# Mutating a minibinder against an Aminobacterium YhcH/YjgK/YiaL family protein

The target is a YhcH/YjgK/YiaL family protein from the bacterium Aminobacterium.

Target sequence: MILIFDMLNNASTYFCLGERFRKAFEFLDNLIPASLENGKYEIDGPSVFAIIQSATTKPKEAQVWEAHKKYADIQCLLSGEEWLGYAPLKTMEEALAYDAVRDFALYDGDGEYFQTKPGMFVIFFPHDVHKGCITQMRPARIRKIVVKVELP

The site on the target combines helical residues E61 and A62, strand residues K58, E93 to L96 and L106 to D108, and loop residues Q63, V64, A97, D99, R102 and F104. It mixes hydrophobic side chains with charged ones, many of them acidic.

The binder is a helical miniprotein of 90 residues, which at first has no reliably predicted position on the target.

Starting sequence: DPEVDKAVADMFALIDEKEAAMEELYKNSPPEAKAYVKARFGYHRKVLSKIEDLAKTDPKQAGKEVKKSKKRLRRLMRKFVRAHRKAARQ

Folding the sequences together gives this model.
Amino acid sequence: MILIFDMLNNASTYFCLGERFRKAFEFLDNLIPASLENGKYEIDGPSVFAIIQSATTKPKEAQVWEAHKKYADIQCLLSGEEWLGYAPLKTMEEALAYDAVRDFALYDGDGEYFQTKPGMFVIFFPHDVHKGCITQMRPARIRKIVVKVELP
Amino acid sequence: DPEVDKAVADMFALIDEKEAAMEELYKNSPPEAKAYVKARFGYHRKVLSKIEDLAKTDPKQAGKEVKKSKKRLRRLMRKFVRAHRKAARQ
């Protein structure tokens, strides 16, 4: 599955991906960002949960490429400006073997970069190697939400 | 596992040593080249931090990953030396 990049107000187009994706997008639709603190939020027990976090962006070369197997990521920027990176898994070199406890592997290589803004989302599936928290300018603060959606 | 913990600690120290060497080599390079060097050593520290976390749950695999990280660092060092020599000829 190639990554999905779209506006949140088109989210209903993606409900066909499954009930867990519907629950994730319903959570995002009802989100009041100013009322939520950073942390982990259960949406459907361990099957669907969100992580809200703050970070400082860095140049793309300082960030690591990662991918997941158990969960897909739905990533939304809440404030600030963020660039994301994408590469197909087959084009990448393994940098750290898959860790089943934490559900990630790390990679090295090159890929494509694109900017997100509040009101957009990106879905990364297991074959979508990605990196985030990137700036092409000076380091800056961002706030973002990642919804983890367990895959069958 | 004290042996793997020492290997991780030694690897952090190696990254610091090699970064200092490359920062000295690149001290007169354009700002973007110096920033790129710093960023790539930062990358290797991030990977090593994940290996350090792995050592808490799978020390044998973490030991293997430290060795792989060391090989990647050596490859990076060769690339930096080569790129610096090429730029100096121009």

Each trial makes a mutation in the template, meaning the best design so far, and is judged against it. Every structure and binding outcome described here is a computational prediction rather than a measurement.

## Trial 1: D53Y

D53Y, in the binder's helix 2, is predicted to be harmful. It exchanges a small acid for a large aromatic ring. Neither version can be placed reliably on the target, so no contacts explain the difference, and the starting design remains the template.

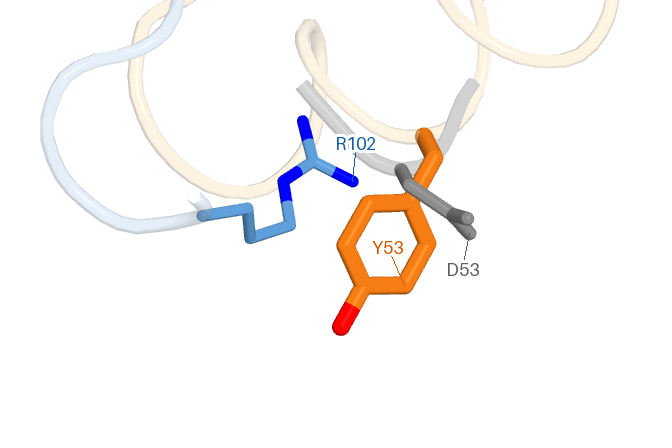
Binder mutation D53Y near target R102, with the old side chain in gray, the new one in orange and target residues in blue. Each close-up shows one of several predicted models, with close polar atoms joined by dashes; the discussion ignores those that don't recur across predictions.

## Trial 2: Y43W

With Y43W, also in helix 2, the modelled interaction gets much stronger. The binder now takes a defined position, with W43 resting against target A62, V64, A95 and D108. Tryptophan's double ring offers more nonpolar surface than tyrosine, and probably covers this patch of small side chains more fully. This design becomes the template.

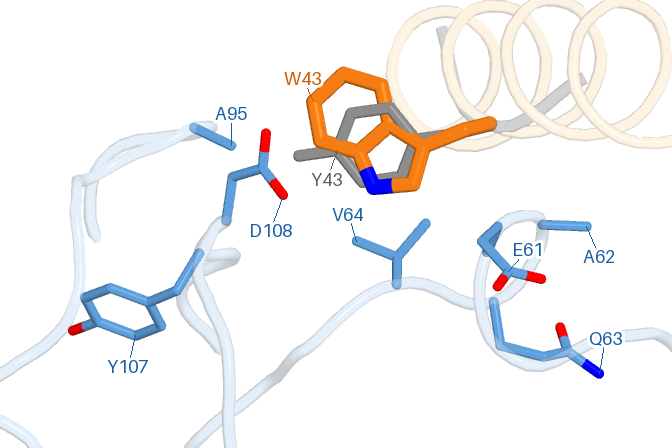
Binder mutation Y43W among target residues including A62, V64, A95 and D108.

## Trial 3: E65V

E65V, in helix 3, is predicted to be very harmful. In the template, E65 lies against target L96 and hydrogen bonds to the backbone of A97, although it sits near another negative charge, target E94. Valine removes that repulsion but cannot make the hydrogen bond, and the binder's placement becomes uncertain. The glutamate's contacts appear to outweigh the cost of its charge.

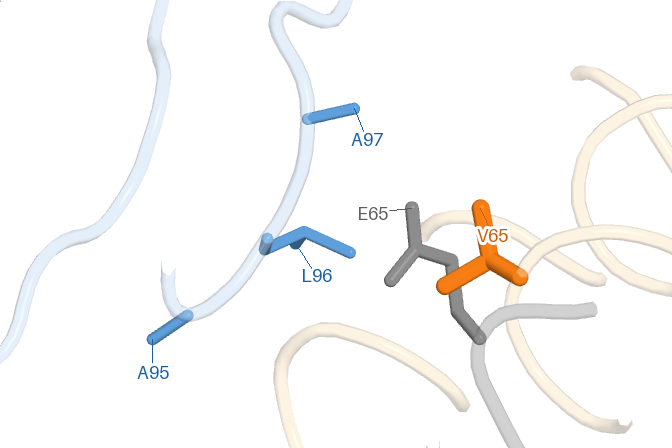
Binder mutation E65V, overlaid on the template's pose, beside target A95, L96 and A97.

## Trial 4: V47L

The modelled interaction gets much weaker with V47L in helix 2. Valine nestles against target V64 and L106, whereas leucine touches A95 instead. Binder R40 loses its hydrogen bond to the target E61 backbone, and binder I51 leaves target L96.

Binder R72 gains salt bridges to target E93 and D108 and a hydrogen bond to the E94 backbone, but these do not compensate. The longer side chain seems to push the interface out of register.

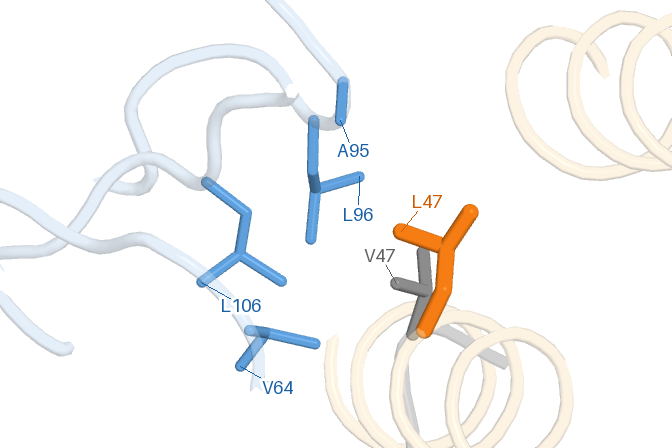
Binder mutation V47L with target V64, A95, L96 and L106.

## Trial 5: K46I

K46I, in helix 2, is predicted to be harmless but brings no gain, so the template keeps K46. Lysine hydrogen bonds to target Q63 and leans on V64, while isoleucine retains only the V64 contact. The hydrogen bond may be worth little alone, or a more hydrophobic contact may offset its loss.

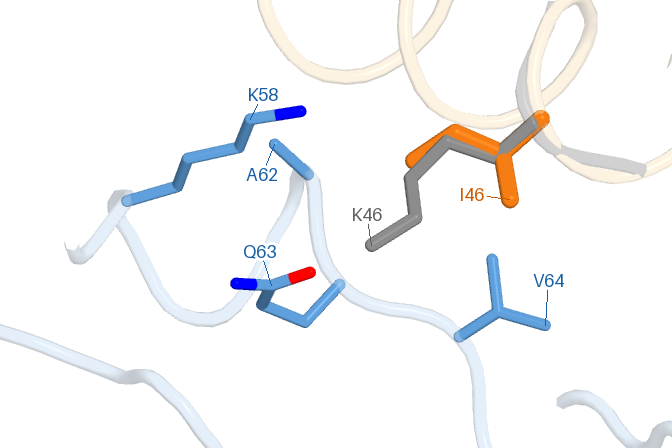
Binder mutation K46I near target K58, A62, Q63 and V64.

## Trial 6: K46Y

K46Y makes the modelled interaction weaker. Like isoleucine, tyrosine keeps the contact with target V64 and gives up the bond to Q63. This time, however, binder W43 also parts from target A62, and binder I51 from target L96. Since isoleucine is tolerated, the likelier problem is a bulky ring disturbing the packing elsewhere.

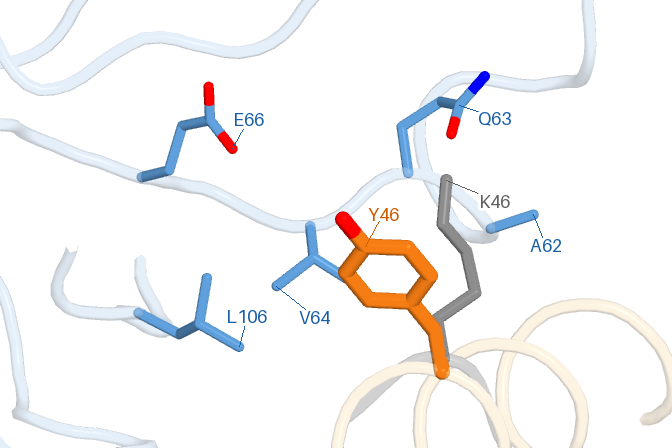
Binder mutation K46Y with target A62, Q63, V64, E66 and L106.

## Trial 7: D53N

D53N is predicted to be harmful. Both residues hydrogen bond to target R102 through the binder's backbone, but only aspartate also fits closely against that arginine. Asparagine is similar in size and uncharged, which suggests that attraction to the positive R102 matters here.

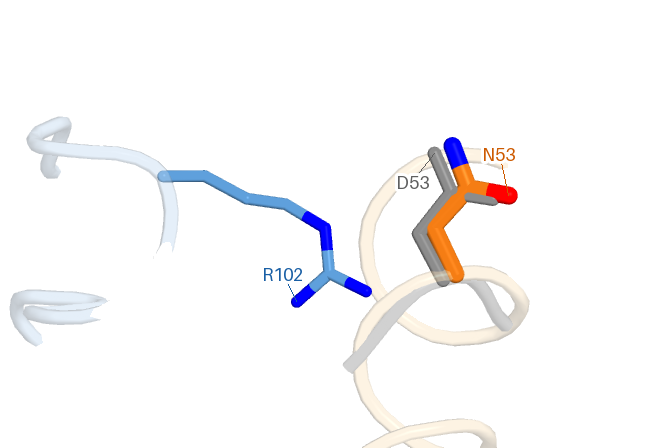
Binder mutation D53N beside target R102.

## Trial 8: A39H

With A39H in helix 2, the modelled interaction gets far weaker. Alanine sits against target E61 and A62. Histidine keeps both contacts and reaches target P59, and binder R75 gains a salt bridge to target E93, yet binder W43 loses touch with A62. A plausible reading is that the larger residue crowds the tryptophan one helical turn away.

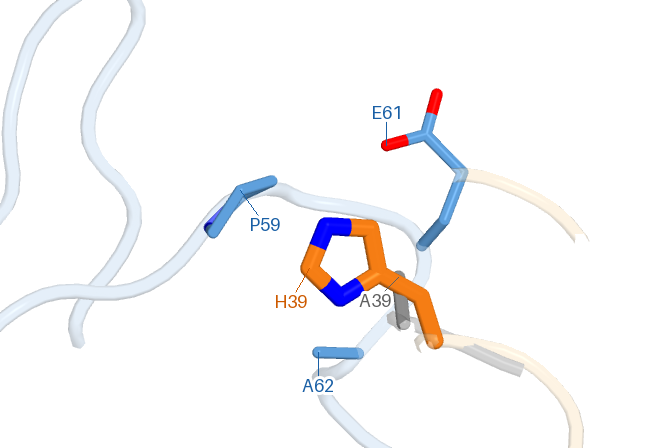
Binder mutation A39H near target P59, E61 and A62.

## Trial 9: Q61Y

Q61Y, in the binder's helix 3, is predicted to be very harmful. The glutamine only grazes target A97, but with tyrosine the binder no longer settles into a dependable position. So light a contact does not explain so large an effect, although there may be too little room for a ring.

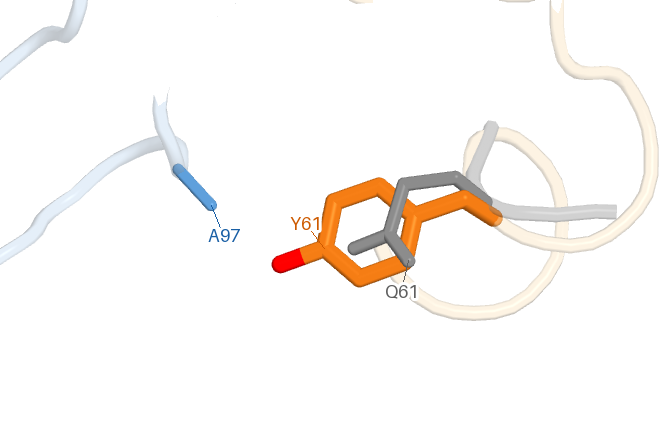
Binder mutation Q61Y beside target A97.

## Trial 10: E65L

E65L leaves the modelled interaction much weaker. Leucine might seem a natural partner for target L96, but the binder again loses its defined placement. Leucine suits helices better than valine does, so their shared result points toward the loss of glutamate's polar end, which hydrogen bonds to the target A97 backbone.

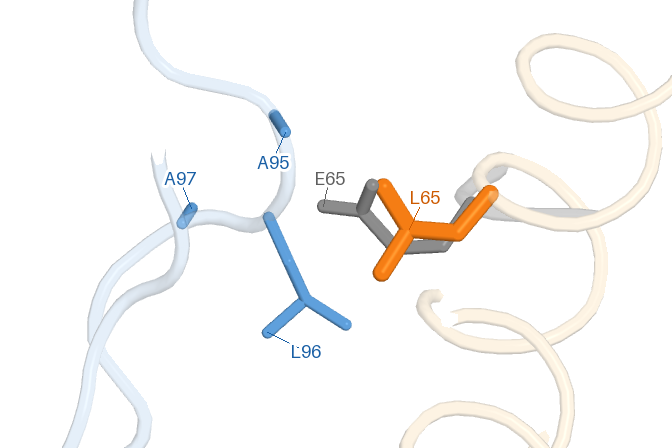
Binder mutation E65L with target A95, L96 and A97.

## Trial 11: W43R

W43R is predicted to be highly harmful. Arginine touches target A62, Q63 and V64 and hydrogen bonds to the E61 backbone, but it gives up A95 and D108 and approaches the positive target K131. Binder R40 loses its bonds to target E61 and D108, and binder V47 separates from target V64.

New hydrogen bonds from binder K46 and R72 to the target backbone do not make up the difference. This patch appears to need a broad nonpolar ring.

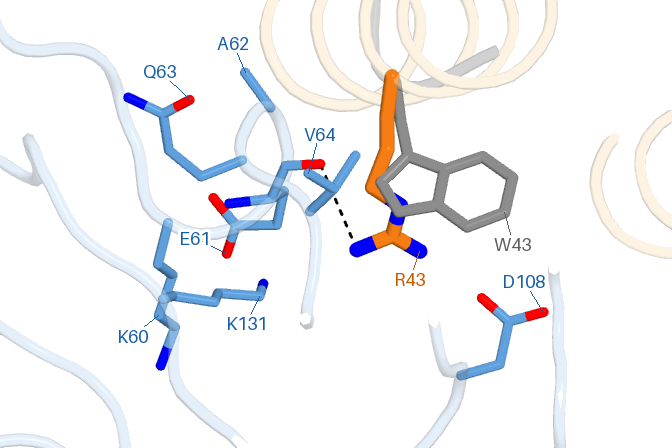
Binder mutation W43R among target residues including E61, A62, V64, D108 and K131.

## Trial 12: R40N

The modelled interaction gets much weaker with R40N in helix 2. Arginine links the target E61 backbone, through a hydrogen bond, with target D108, through a salt bridge. Asparagine is short and neutral, and merely brushes E61. Binder W43 and V47 also lose contact with target D108 and V64, respectively, so R40 probably helps hold its hydrophobic neighbours in place.

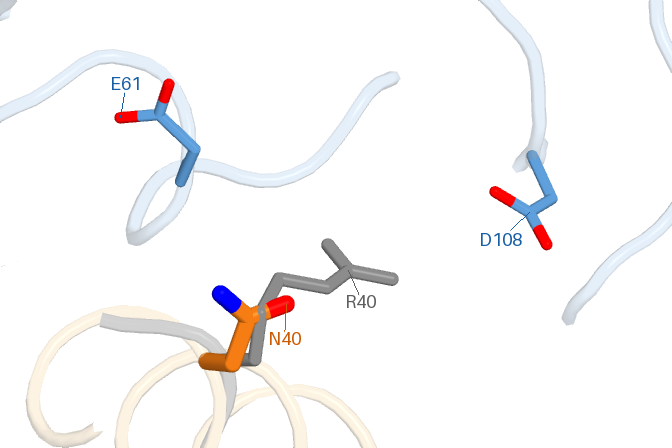
Binder mutation R40N with target E61 and D108.

## Trial 13: K67A

K67A, in helix 3, leaves the modelled interaction essentially unchanged. Neither lysine nor alanine makes a lasting contact with the target, which fits the result. The mutation is not carried forward.

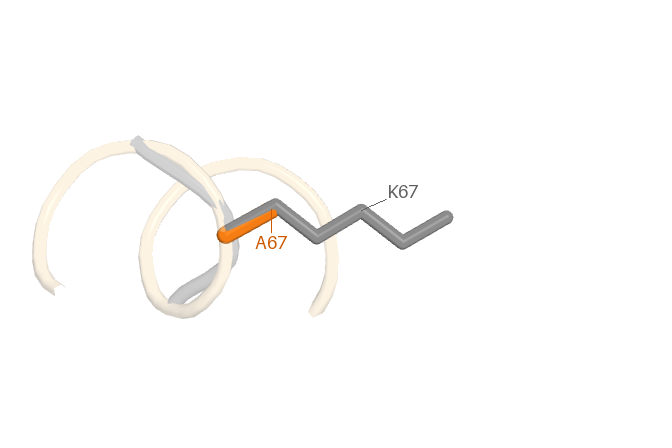
Binder mutation K67A, with no target residue near enough to show.

## Trial 14: R40K

R40K is predicted to be harmful. Lysine preserves the positive charge, but it only skims target E61 and forms no salt bridge with D108, while binder V47 again leaves target V64. The penalty is milder than with asparagine, so charge or length may help, but arginine's forked end seems necessary to hold both partners.

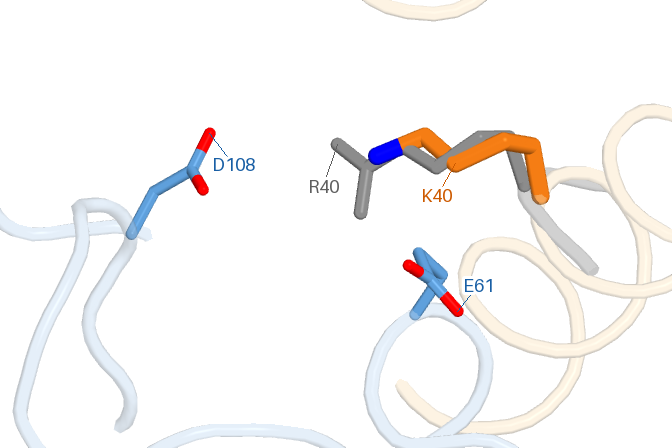
Binder mutation R40K near target E61 and D108.

## Trial 15: K46Q

With K46Q, the modelled interaction gets stronger. Glutamine keeps the hydrogen bond to target Q63 and the contact with V64, and adds a hydrogen bond to the A62 backbone. Farther away, binder R75 gains a salt bridge to target E93. An amide can both donate and accept hydrogen bonds, which may suit this spot better than lysine, isoleucine or tyrosine. K46Q joins Y43W in the template.

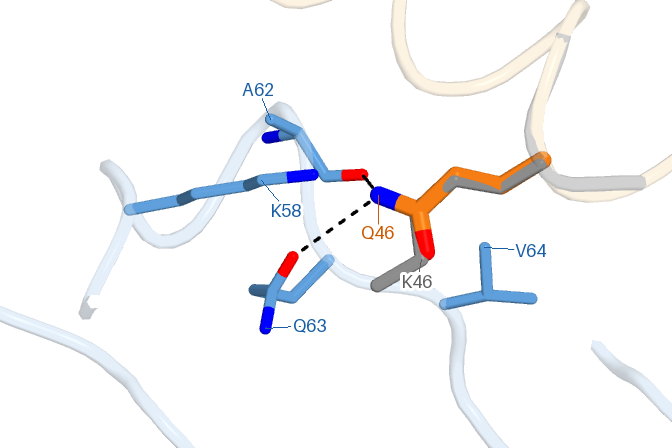
Binder mutation K46Q with target K58, A62, Q63 and V64.

## Trial 16: L76D

L76D, in helix 3, is predicted to be neither helpful nor harmful. Neither residue engages the target consistently. Binder R40 loses its hydrogen bond to the target E61 backbone at no evident cost, hinting that this bond alone is not essential. The template keeps L76.

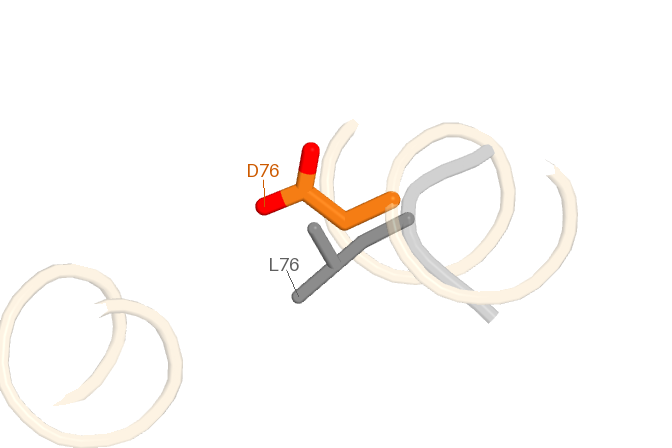
Binder mutation L76D, with no target residue close enough to appear.

## The final design

The best design overall is Y43W+K46Q. Its modelled interaction is much stronger than that of the starting design, and its interface is predicted with confidence.

Final sequence: DPEVDKAVADMFALIDEKEAAMEELYKNSPPEAKAYVKARFGWHRQVLSKIEDLAKTDPKQAGKEVKKSKKRLRRLMRKFVRAHRKAARQ

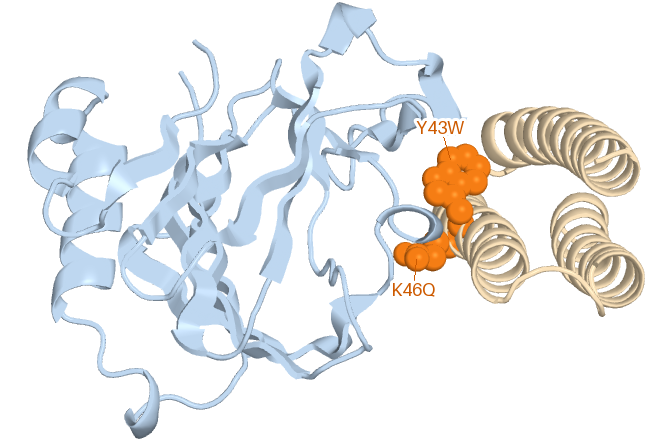
The whole final complex, with the target in pale blue, the binder in pale orange and the Y43W+K46Q side chains as orange spheres.

## What this target wants from a binder

The predictions favor a hydrophobic centre on binder helix 2: tryptophan at 43 over target A62, V64 and A95, and a compact valine at 47 against V64 and L106. Around it, they favor a small alanine at 39, arginine at 40 to reach target D108, glutamine at 46 to bond with target A62 and Q63, and aspartate at 53 beside target R102. On helix 3, they favor glutamate at 65, which bonds to the target A97 backbone.

Other modelled contacts remain untested by mutation. Binder Y36 rests on target E61, K50 on F104 and L106, and I51 on L96. Binder T57 and R72 hydrogen bond to target R102 and the A95 backbone, respectively, while binder K68 and R75 pair with target E94 and E93.

The predictions argue against extra bulk at binder positions 39, 47 and 61, tyrosine at 46, arginine at 43, hydrophobic replacements at 65 and loss of the acid at 53. Even conservative swaps such as V47L and R40K are predicted to weaken binding, and new polar contacts do not appear to rescue a disturbed hydrophobic centre.